# Side-chain replacements in an antibody Fv designed against cuticle protein AM1239

Target, cuticle protein AM1239 from *Cancer pagurus*: EHEAEIILDERQDNGDGNFNYRFETTNGIAEERVGVPGSQGQSNMKGGYSFNLPDGSRFQLSFAADENGYNADSPFIPTDHPLPAHVIELLALVEELKRQGATWDDKGVRIT

Starting Fv, with heavy (HC) and light (LC) chains each numbered sequentially: VH: EVQLVQSGAEVKKPGASVKVSCKASGYTFTSYYMHWVRQAPGQGLEWIGYIDPDLGFITYRRKFQGRVTMTADTSTSTVYMELSSLRSEDTAVYYCARSEKFGGYLDYWGQGTLVTVSS VL: DVQVTQSPSSLSASVGDRVTITCRSSQSPSYSYGKYFLSWYLHKPGKAPQLLIYEASTRASGVPDRFSGSGSGTDFTLTISSLQPEDFATYYCQQRYKAHWTFGQGTKVEIK

Modelled complex:
Amino acid sequence: EHEAEIILDERQDNGDGNFNYRFETTNGIAEERVGVPGSQGQSNMKGGYSFNLPDGSRFQLSFAADENGYNADSPFIPTDHPLPAHVIELLALVEELKRQGATWDDKGVRIT
Amino acid sequence: EVQLVQSGAEVKKPGASVKVSCKASGYTFTSYYMHWVRQAPGQGLEWIGYIDPDLGFITYRRKFQGRVTMTADTSTSTVYMELSSLRSEDTAVYYCARSEKFGGYLDYWGQGTLVTVSS
Amino acid sequence: DVQVTQSPSSLSASVGDRVTITCRSSQSPSYSYGKYFLSWYLHKPGKAPQLLIYEASTRASGVPDRFSGSGSGTDFTLTISSLQPEDFATYYCQQRYKAHWTFGQGTKVEIK
């Protein structure tokens, strides 16, 4: 059981509400995300996650968030079922690792 | 059944640009990265960069930054690579190749496109 | 910048010989516990490169079992246990470190 470490954390923010980032860890968690300004003043986003599962297979999840809410989809989860608990736990871990690793963007604007 | 079909050979003069296409079929185009790799005569394989055709993420090898542009057209399942300010050293066979997102290997390759830069 | 060096640059061998090619990198391609972004390709003039080995040691579909990969850390090896006439080609290792992909300079395997 290894403590996860960040091996890739690349972020860009154009200063106009457009941003993107890529994030990966030593335990096989990966994310890409692109954000744009939404029509209602919200932040619209889409992206994906990838994880290595205990059985050695990879799990992938895509998501989108806009004025209509947050949606997640995966070819590895039946469409009529909620996300498995271990996927939810991994997503929470990803958010905590990003918080630990990010303090500002490449334009000098502090994130977090 | 995965196929990557590239555009035909090109002959260009120094200073011109070339745009090579790679049409994908047999898989979900937006679920994979597309890479470009070249081989100059007598040289090894050289990675140029990749594009995420869904999200628009692009990574170029630093050597090509400023001269290469990659684009994708999801409606035709086609990736393009444009290389500008051509020099004789850019004479090479150019390959497109696919990887899983967040992956580390190139599982399917196009047939290659010869680009010749000569006076 | 990651440097990836193959040894030898070329070799001469006969059908039936055991061939060993090494790949050394300045940065470990480790991306998850026990997993490496390290792959091997075969390339013949006039043809597209062909994936042989990925994840350091996993054979790609349809690749004969005379091809094997091994190694860890920064040092990796491709072995051809009994060279066949169709195996005379140039071999490349390739790694990923962060967002960048790097090929070794190649090893040409020639008939003796």
């Amino acid at each position: 059981e290894h403590e996860a470490e960040i091996i890739l954390d690349e972020r860009q923010d154009n200063g106009d509400g457009n941003f993107n980032y890529r994030f990966e860890t030593t335990n096989g968690i990966a994310e890409e995300r692109v954000g744009v300004p939404g029509s209602q003043g919200q932040s619209n986003m889409k992206g994906g996650y990838s994880f290595n599962l205990p059985d050695g297979s990879r799990f992938q999840l895509s998501f989108a968030a806009d004025e209509n809410g947050y949606n997640a989809d995966s070819p590895f989860i039946p469409t009529d079922h909620p996300l498995p608990a271990h996927v939810i736990e991994l997503l929470a871990l990803v958010e905590e690792l990003k918080r630990q690793g990010a303090t500002w963007d490449d334009k000098g604007v502090r994130i977090t | 059944e995965v196929q990557l079909v590239q555009s035909g050979a090109e002959v260009k003069k120094p200073g011109a640009s070339v745009k090579v296409s790679c049409k994908a079929s047999g898989y979900t185009f937006t679920s994979y990265y597309m890479h470009w790799v070249r081989q100059a005569p007598g040289q090894g394989l050289e990675w140029i960069g990749y594009i995420d055709p869904d999200l628009g993420f692009i990574t170029y090898r630093r050597k090509f930054q400023g001269r290469v542009t990659m684009t994708a057209d999801t409606s035709t399942s086609t990736v393009y690579m444009e290389l500008s300010s051509l020099r004789s050293e850019d004479t090479a066979v150019y390959y497109c190749a696919r990887s899983e997102k967040f992956g580390g290997y190139l599982d399917y390759w196009g047939q290659g496109t010869l680009v010749t830069v000569s006076s | 910048d990651v440097q990836v060096t193959q040894s030898p640059s070329s070799l001469s061998a006969s059908v039936g010989d055991r061939v060993t090619i090494t790949c050394r990198s300045s940065q470990s391609p480790s991306y998850s516990y026990g997993k490496y972004f390290l792959s091997w390709y075969l390339h013949k003039p006039g043809k597209a490169p062909q994936l042989l080995i990925y994840e350091a040691s996993t054979r790609a579909s349809g690749v004969p079992d005379r091809f094997s990969g091994s190694g860890s850390g920064t040092d990796f090896t491709l072995t051809i246990s009994s060279l066949q006439p169709e195996d005379f080609a140039t071999y490349y290792c390739q790694q990923r470190y962060k967002a960048h992909w790097t090929f070794g300079q190649g090893t040409k395997v020639e008939i003796k």

All structures and binding outcomes here are predictions from modelled interfaces, not measurements.

## Design 1

HC D54K, F57L and K101R are made together. Asp54 forms a salt bridge with target Lys46, Phe57 covers target Asn20–Arg22 and Glu32–Val34, and Lys101 grazes target Gln60. The variant is predicted to bind less strongly than the starting incumbent. It cannot be placed reliably; charge repulsion and lost aromatic packing are plausible but inseparable causes.

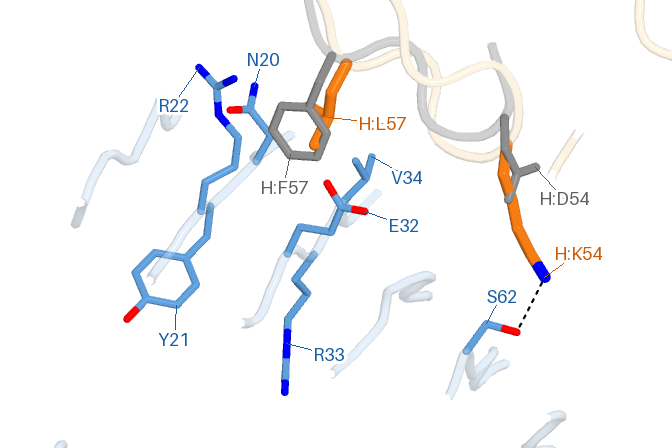
HC F57L and D54K (old side chains gray, new orange) with target residues (blue) including Arg22, Glu32 and Val34. Only one of the repeated predictions is pictured each time, with dashes for its possible hydrogen bonds; the discussion ignores those that don't recur across predictions.

## Design 2

LC A99L enlarges a CDR-L3 residue that brushes target Leu8, Glu10 and Arg22. The model expects essentially unaltered binding, and the incumbent stays. Leucine rests against target Leu8 and Arg22, apparently without net benefit.

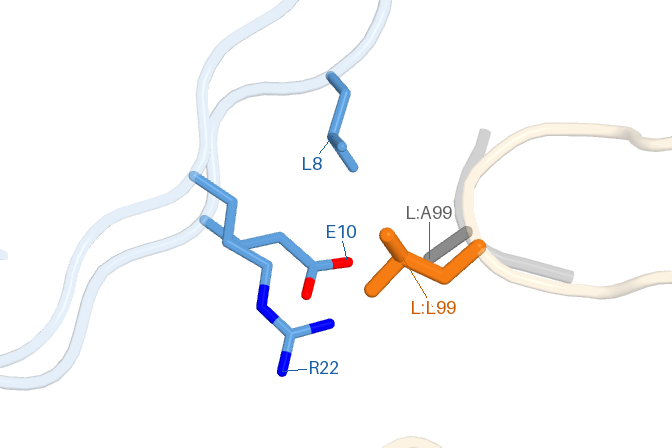
LC A99L with target Leu8, Glu10 and Arg22.

## Design 3

HC D52N and D54E, in CDR-H2, accompany LC Y33D. Asp52 lies near the like-charged target Glu32, Asp54 pairs with target Lys46, and LC Tyr33 contacts target His2. These replacements yield a tighter predicted binder, which becomes the incumbent.

HC Asn52 hydrogen-bonds to target Glu32. HC Glu54 bonds to target Ser62 and, through its backbone, to Lys46, while LC Asp33 has no stable partner. Exchanging repulsion for a hydrogen bond at HC 52 may help, but no replacement is tested alone.

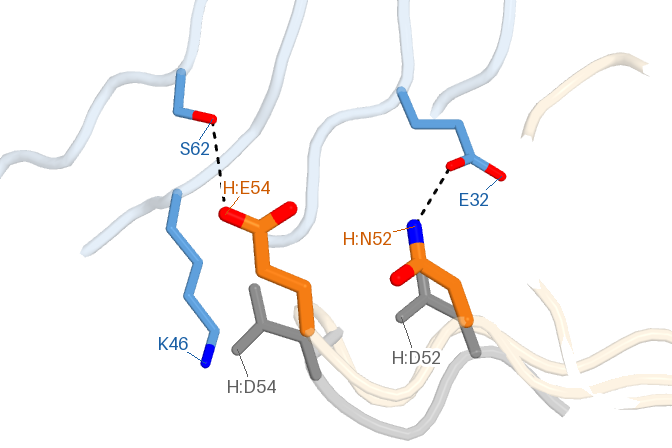
HC D52N and D54E with target Glu32, Lys46 and Ser62.

## Design 4

HC F102N removes a CDR-H3 ring lying across target Glu24, Ala30–Glu32 and Ser50. Per the model, it probably lowers affinity, so Phe102 stays. Asparagine keeps only the Glu24 contact, suggesting that a small polar group cannot cover these strands as the ring does.

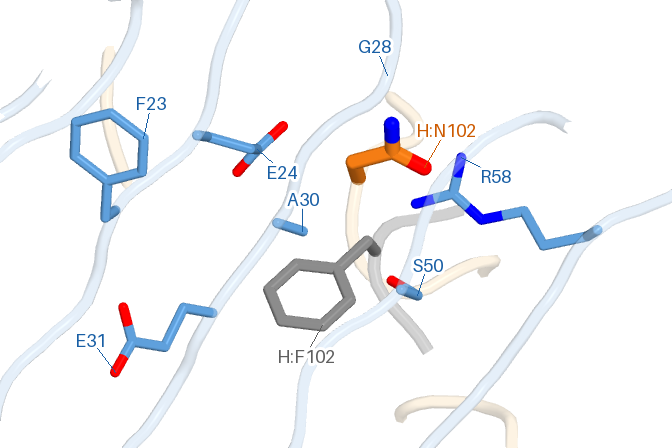
HC F102N with target residues including Glu24, Ala30, Glu31 and Ser50.

## Design 5

HC N52R, L55F and F102S are combined. Asn52 bonds to target Glu32, Leu55 sits against target Glu32, Val34, Lys46 and Gly47, and Phe102 covers the patch around target Ala30. The variant is predicted to bind far less strongly than the incumbent and is dropped. No dependable complex emerges; crowding in CDR-H2 and loss of the CDR-H3 ring could both contribute.

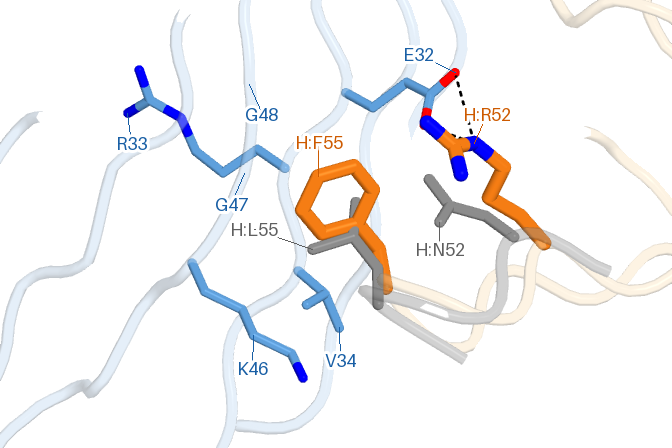
HC N52R and L55F with target Glu32–Val34 and Lys46–Gly48.

## Design 6

LC R96Y replaces a CDR-L3 arginine salt-bridged to target Glu24. The model expects improved binding, and the design becomes the incumbent. Tyrosine lies against target Glu24 and hydrogen-bonds to both it and Arg22, while HC Tyr50 gains a bond to target Glu32. A neutral hydroxyl that can donate and accept hydrogen bonds may suit this oppositely charged pair better than a positive charge does.

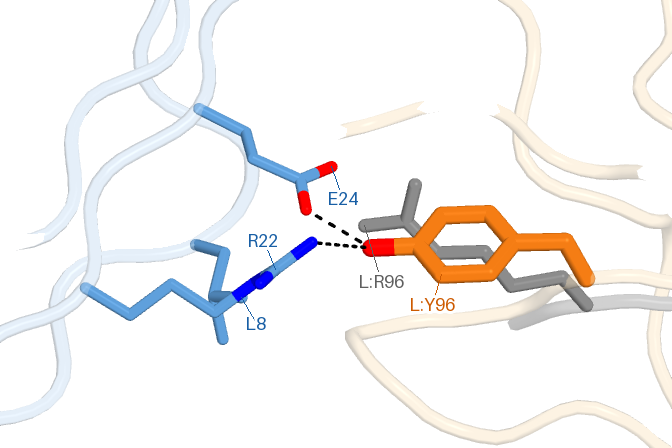
LC R96Y with target Leu8, Arg22 and Glu24.

## Design 7

LC K98V alters a CDR-L3 lysine in light contact with target Ile7 and Leu8. It yields a looser predicted binder and is not kept. Valine packs against both residues, but LC Tyr96 loses its packing with target Glu24, as does LC Ala99 with target Arg22. The branched side chain may gain its contacts by displacing the loop.

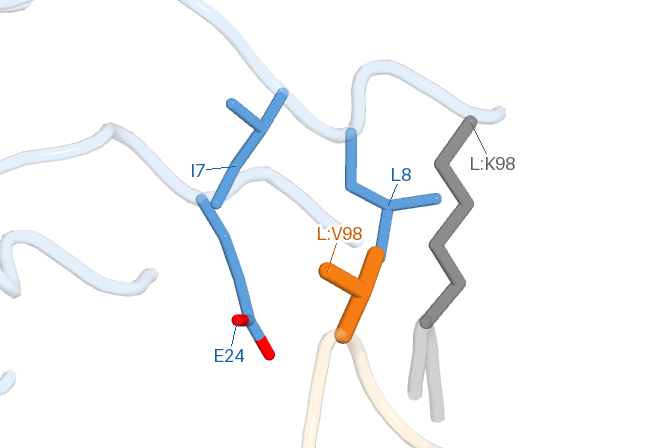
LC K98V with target Ile7, Leu8 and Glu24.

## Design 8

HC E54N shortens and neutralizes a residue whose backbone bonds to target Lys46. Per the model, it probably reduces affinity, and Glu54 remains. The backbone bond survives, so direct contacts do not explain the result. A negative charge near target Lys46 may be useful even without a salt bridge.

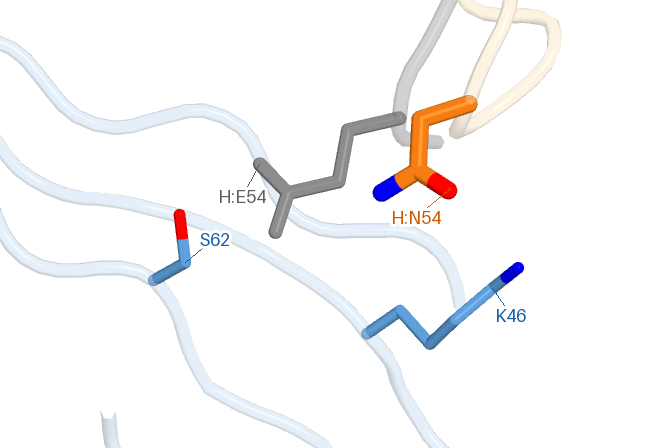
HC E54N with target Lys46 and Ser62.

## Design 9

HC S31D, L55F and F102N span all three heavy-chain loops. Ser31 skims target Gln60, Leu55 occupies the patch around target Val34 and Gly47, and Phe102 contacts target Arg22, Ala30–Glu32 and Ser50. Predicted binding is far weaker than that of the incumbent, which stands. The binding geometry is uncertain. F102N is unfavorable alone in Design 4, and L55F recurs from Design 5, making bulk at HC 55 suspect without isolating it.

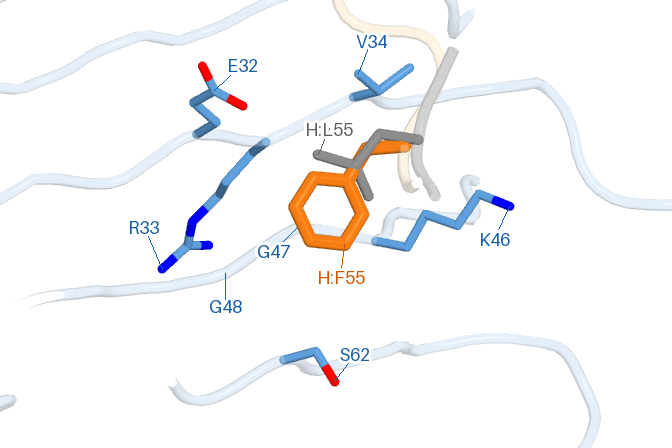
HC L55F with target residues including Glu32, Val34, Lys46 and Gly47.

## Design 10

HC F57W enlarges the CDR-H2 ring resting on target Asn20–Arg22, Glu32 and Val34. The model expects diminished binding, so Phe57 is retained. Tryptophan keeps these contacts except for Val34, suggesting that the larger ring fits less evenly across the strands.

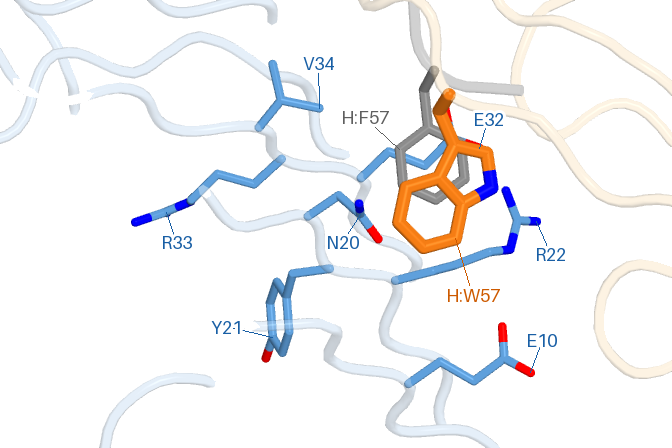
HC F57W with target residues including Asn20–Arg22 and Glu32–Val34.

## Design 11

LC D33Q changes a CDR-L1 aspartate that now lies against target Asn52. It yields a slightly tighter predicted binder, the new incumbent. Glutamine only grazes target Thr26, but LC Tyr31 gains a main-chain hydrogen bond with target Gly28, and HC Phe102 reaches target Tyr49. The benefit may be indirect, although both contacts also appear in Design 10 and cannot guarantee improvement.

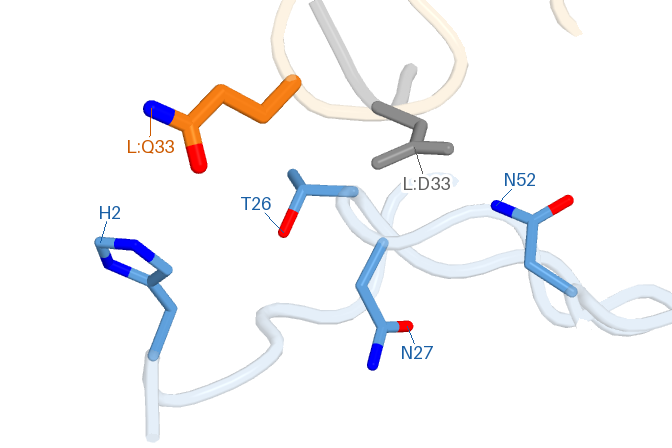
LC D33Q with target His2, Thr26, Asn27 and Asn52.

## Design 12

HC S99T adds a methyl group to a CDR-H3 residue with no persistent target contact. Per the model, it probably does not alter affinity, and Ser99 stays. Threonine likewise finds no partner, and contact changes in and around CDR-H2 appear to cancel out.

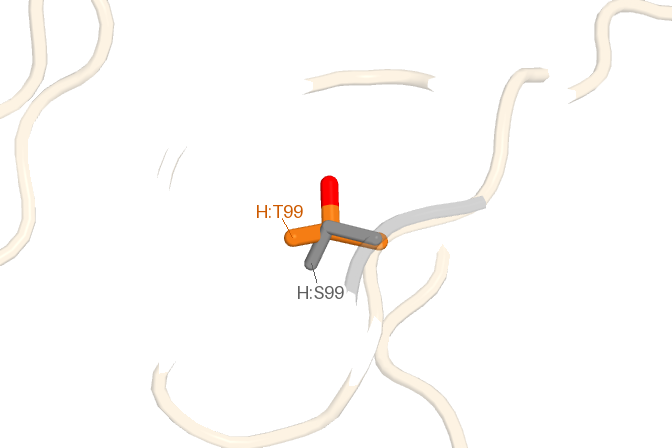
HC S99T, with no target residue near enough to draw.

## Design 13

LC Y96D replaces the tyrosine that hydrogen-bonds to target Arg22 and Glu24. The variant is predicted to bind far less strongly than the incumbent and is discarded. The model finds no convincing arrangement. Aspartate lacks the reach of either tyrosine or arginine and probably repels target Glu24.

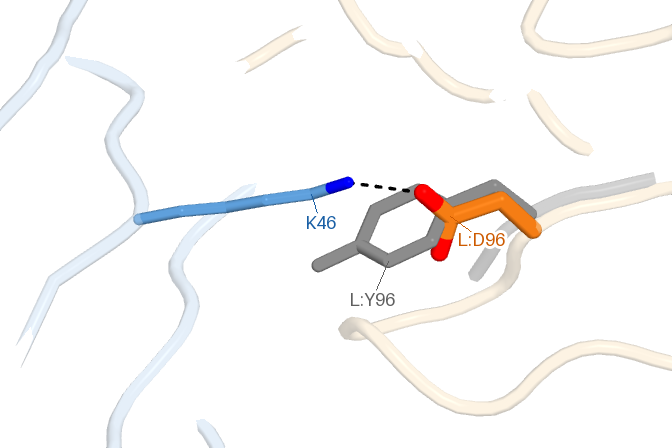
LC Y96D with target Lys46, the old binder superposed on the new pose.

## Design 14

LC S32Q lengthens a CDR-L1 residue hydrogen-bonded to target Asn52. The model expects about the same binding, leaving the incumbent in place. Glutamine keeps the bond and adds packing with target Asn27 and Asn52. Losses elsewhere, including the bond from LC Lys98 to the backbone of target Ile7, may offset this.

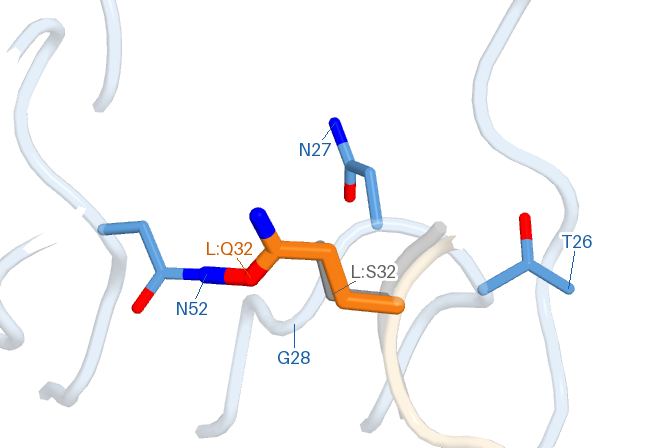
LC S32Q with target Thr26–Gly28 and Asn52.

## Final design and target preferences

The best overall is Design 11, which differs from the start by HC D52N and D54E and LC Y33Q and R96Y. Its predicted binding is far better than the start's, with moderate confidence in the interface.

Final sequence: VH: EVQLVQSGAEVKKPGASVKVSCKASGYTFTSYYMHWVRQAPGQGLEWIGYINPELGFITYRRKFQGRVTMTADTSTSTVYMELSSLRSEDTAVYYCARSEKFGGYLDYWGQGTLVTVSS VL: DVQVTQSPSSLSASVGDRVTITCRSSQSPSYSQGKYFLSWYLHKPGKAPQLLIYEASTRASGVPDRFSGSGSGTDFTLTISSLQPEDFATYYCQQYYKAHWTFGQGTKVEIK

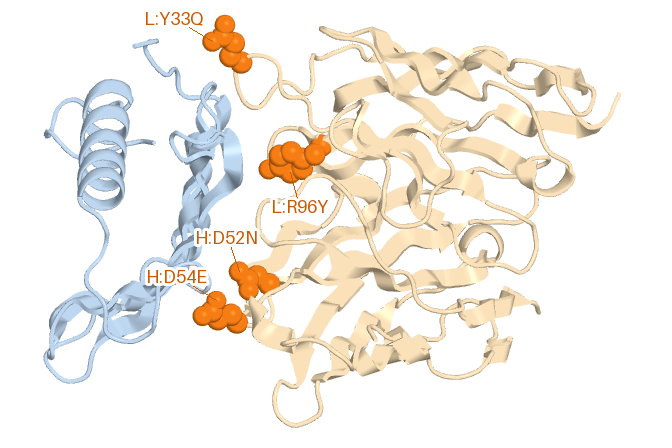
The final complex, with the target pale blue, the binder pale orange and the changed side chains as orange spheres.

The predictions favor hydrophobic side chains of fitting size across the target's strands: phenylalanine at HC 57 and 102 and, less certainly, leucine at HC 55. The charged target residues Arg22, Glu24 and Glu32 appear best served by neutral hydrogen-bonding partners, namely HC Tyr33, Tyr50 and Asn52 and LC Tyr96. Glutamate is favored at HC 54, near target Lys46, as are lysine at LC 98 and, slightly, glutamine at LC 33.

They disfavor an acid at LC 96, a small polar residue at HC 102, loss of the negative charge at HC 54, tryptophan at HC 57 and valine at LC 98. Extra packing at LC 32 or 99 brings no predicted gain, so a new contact is best judged together with those it displaces.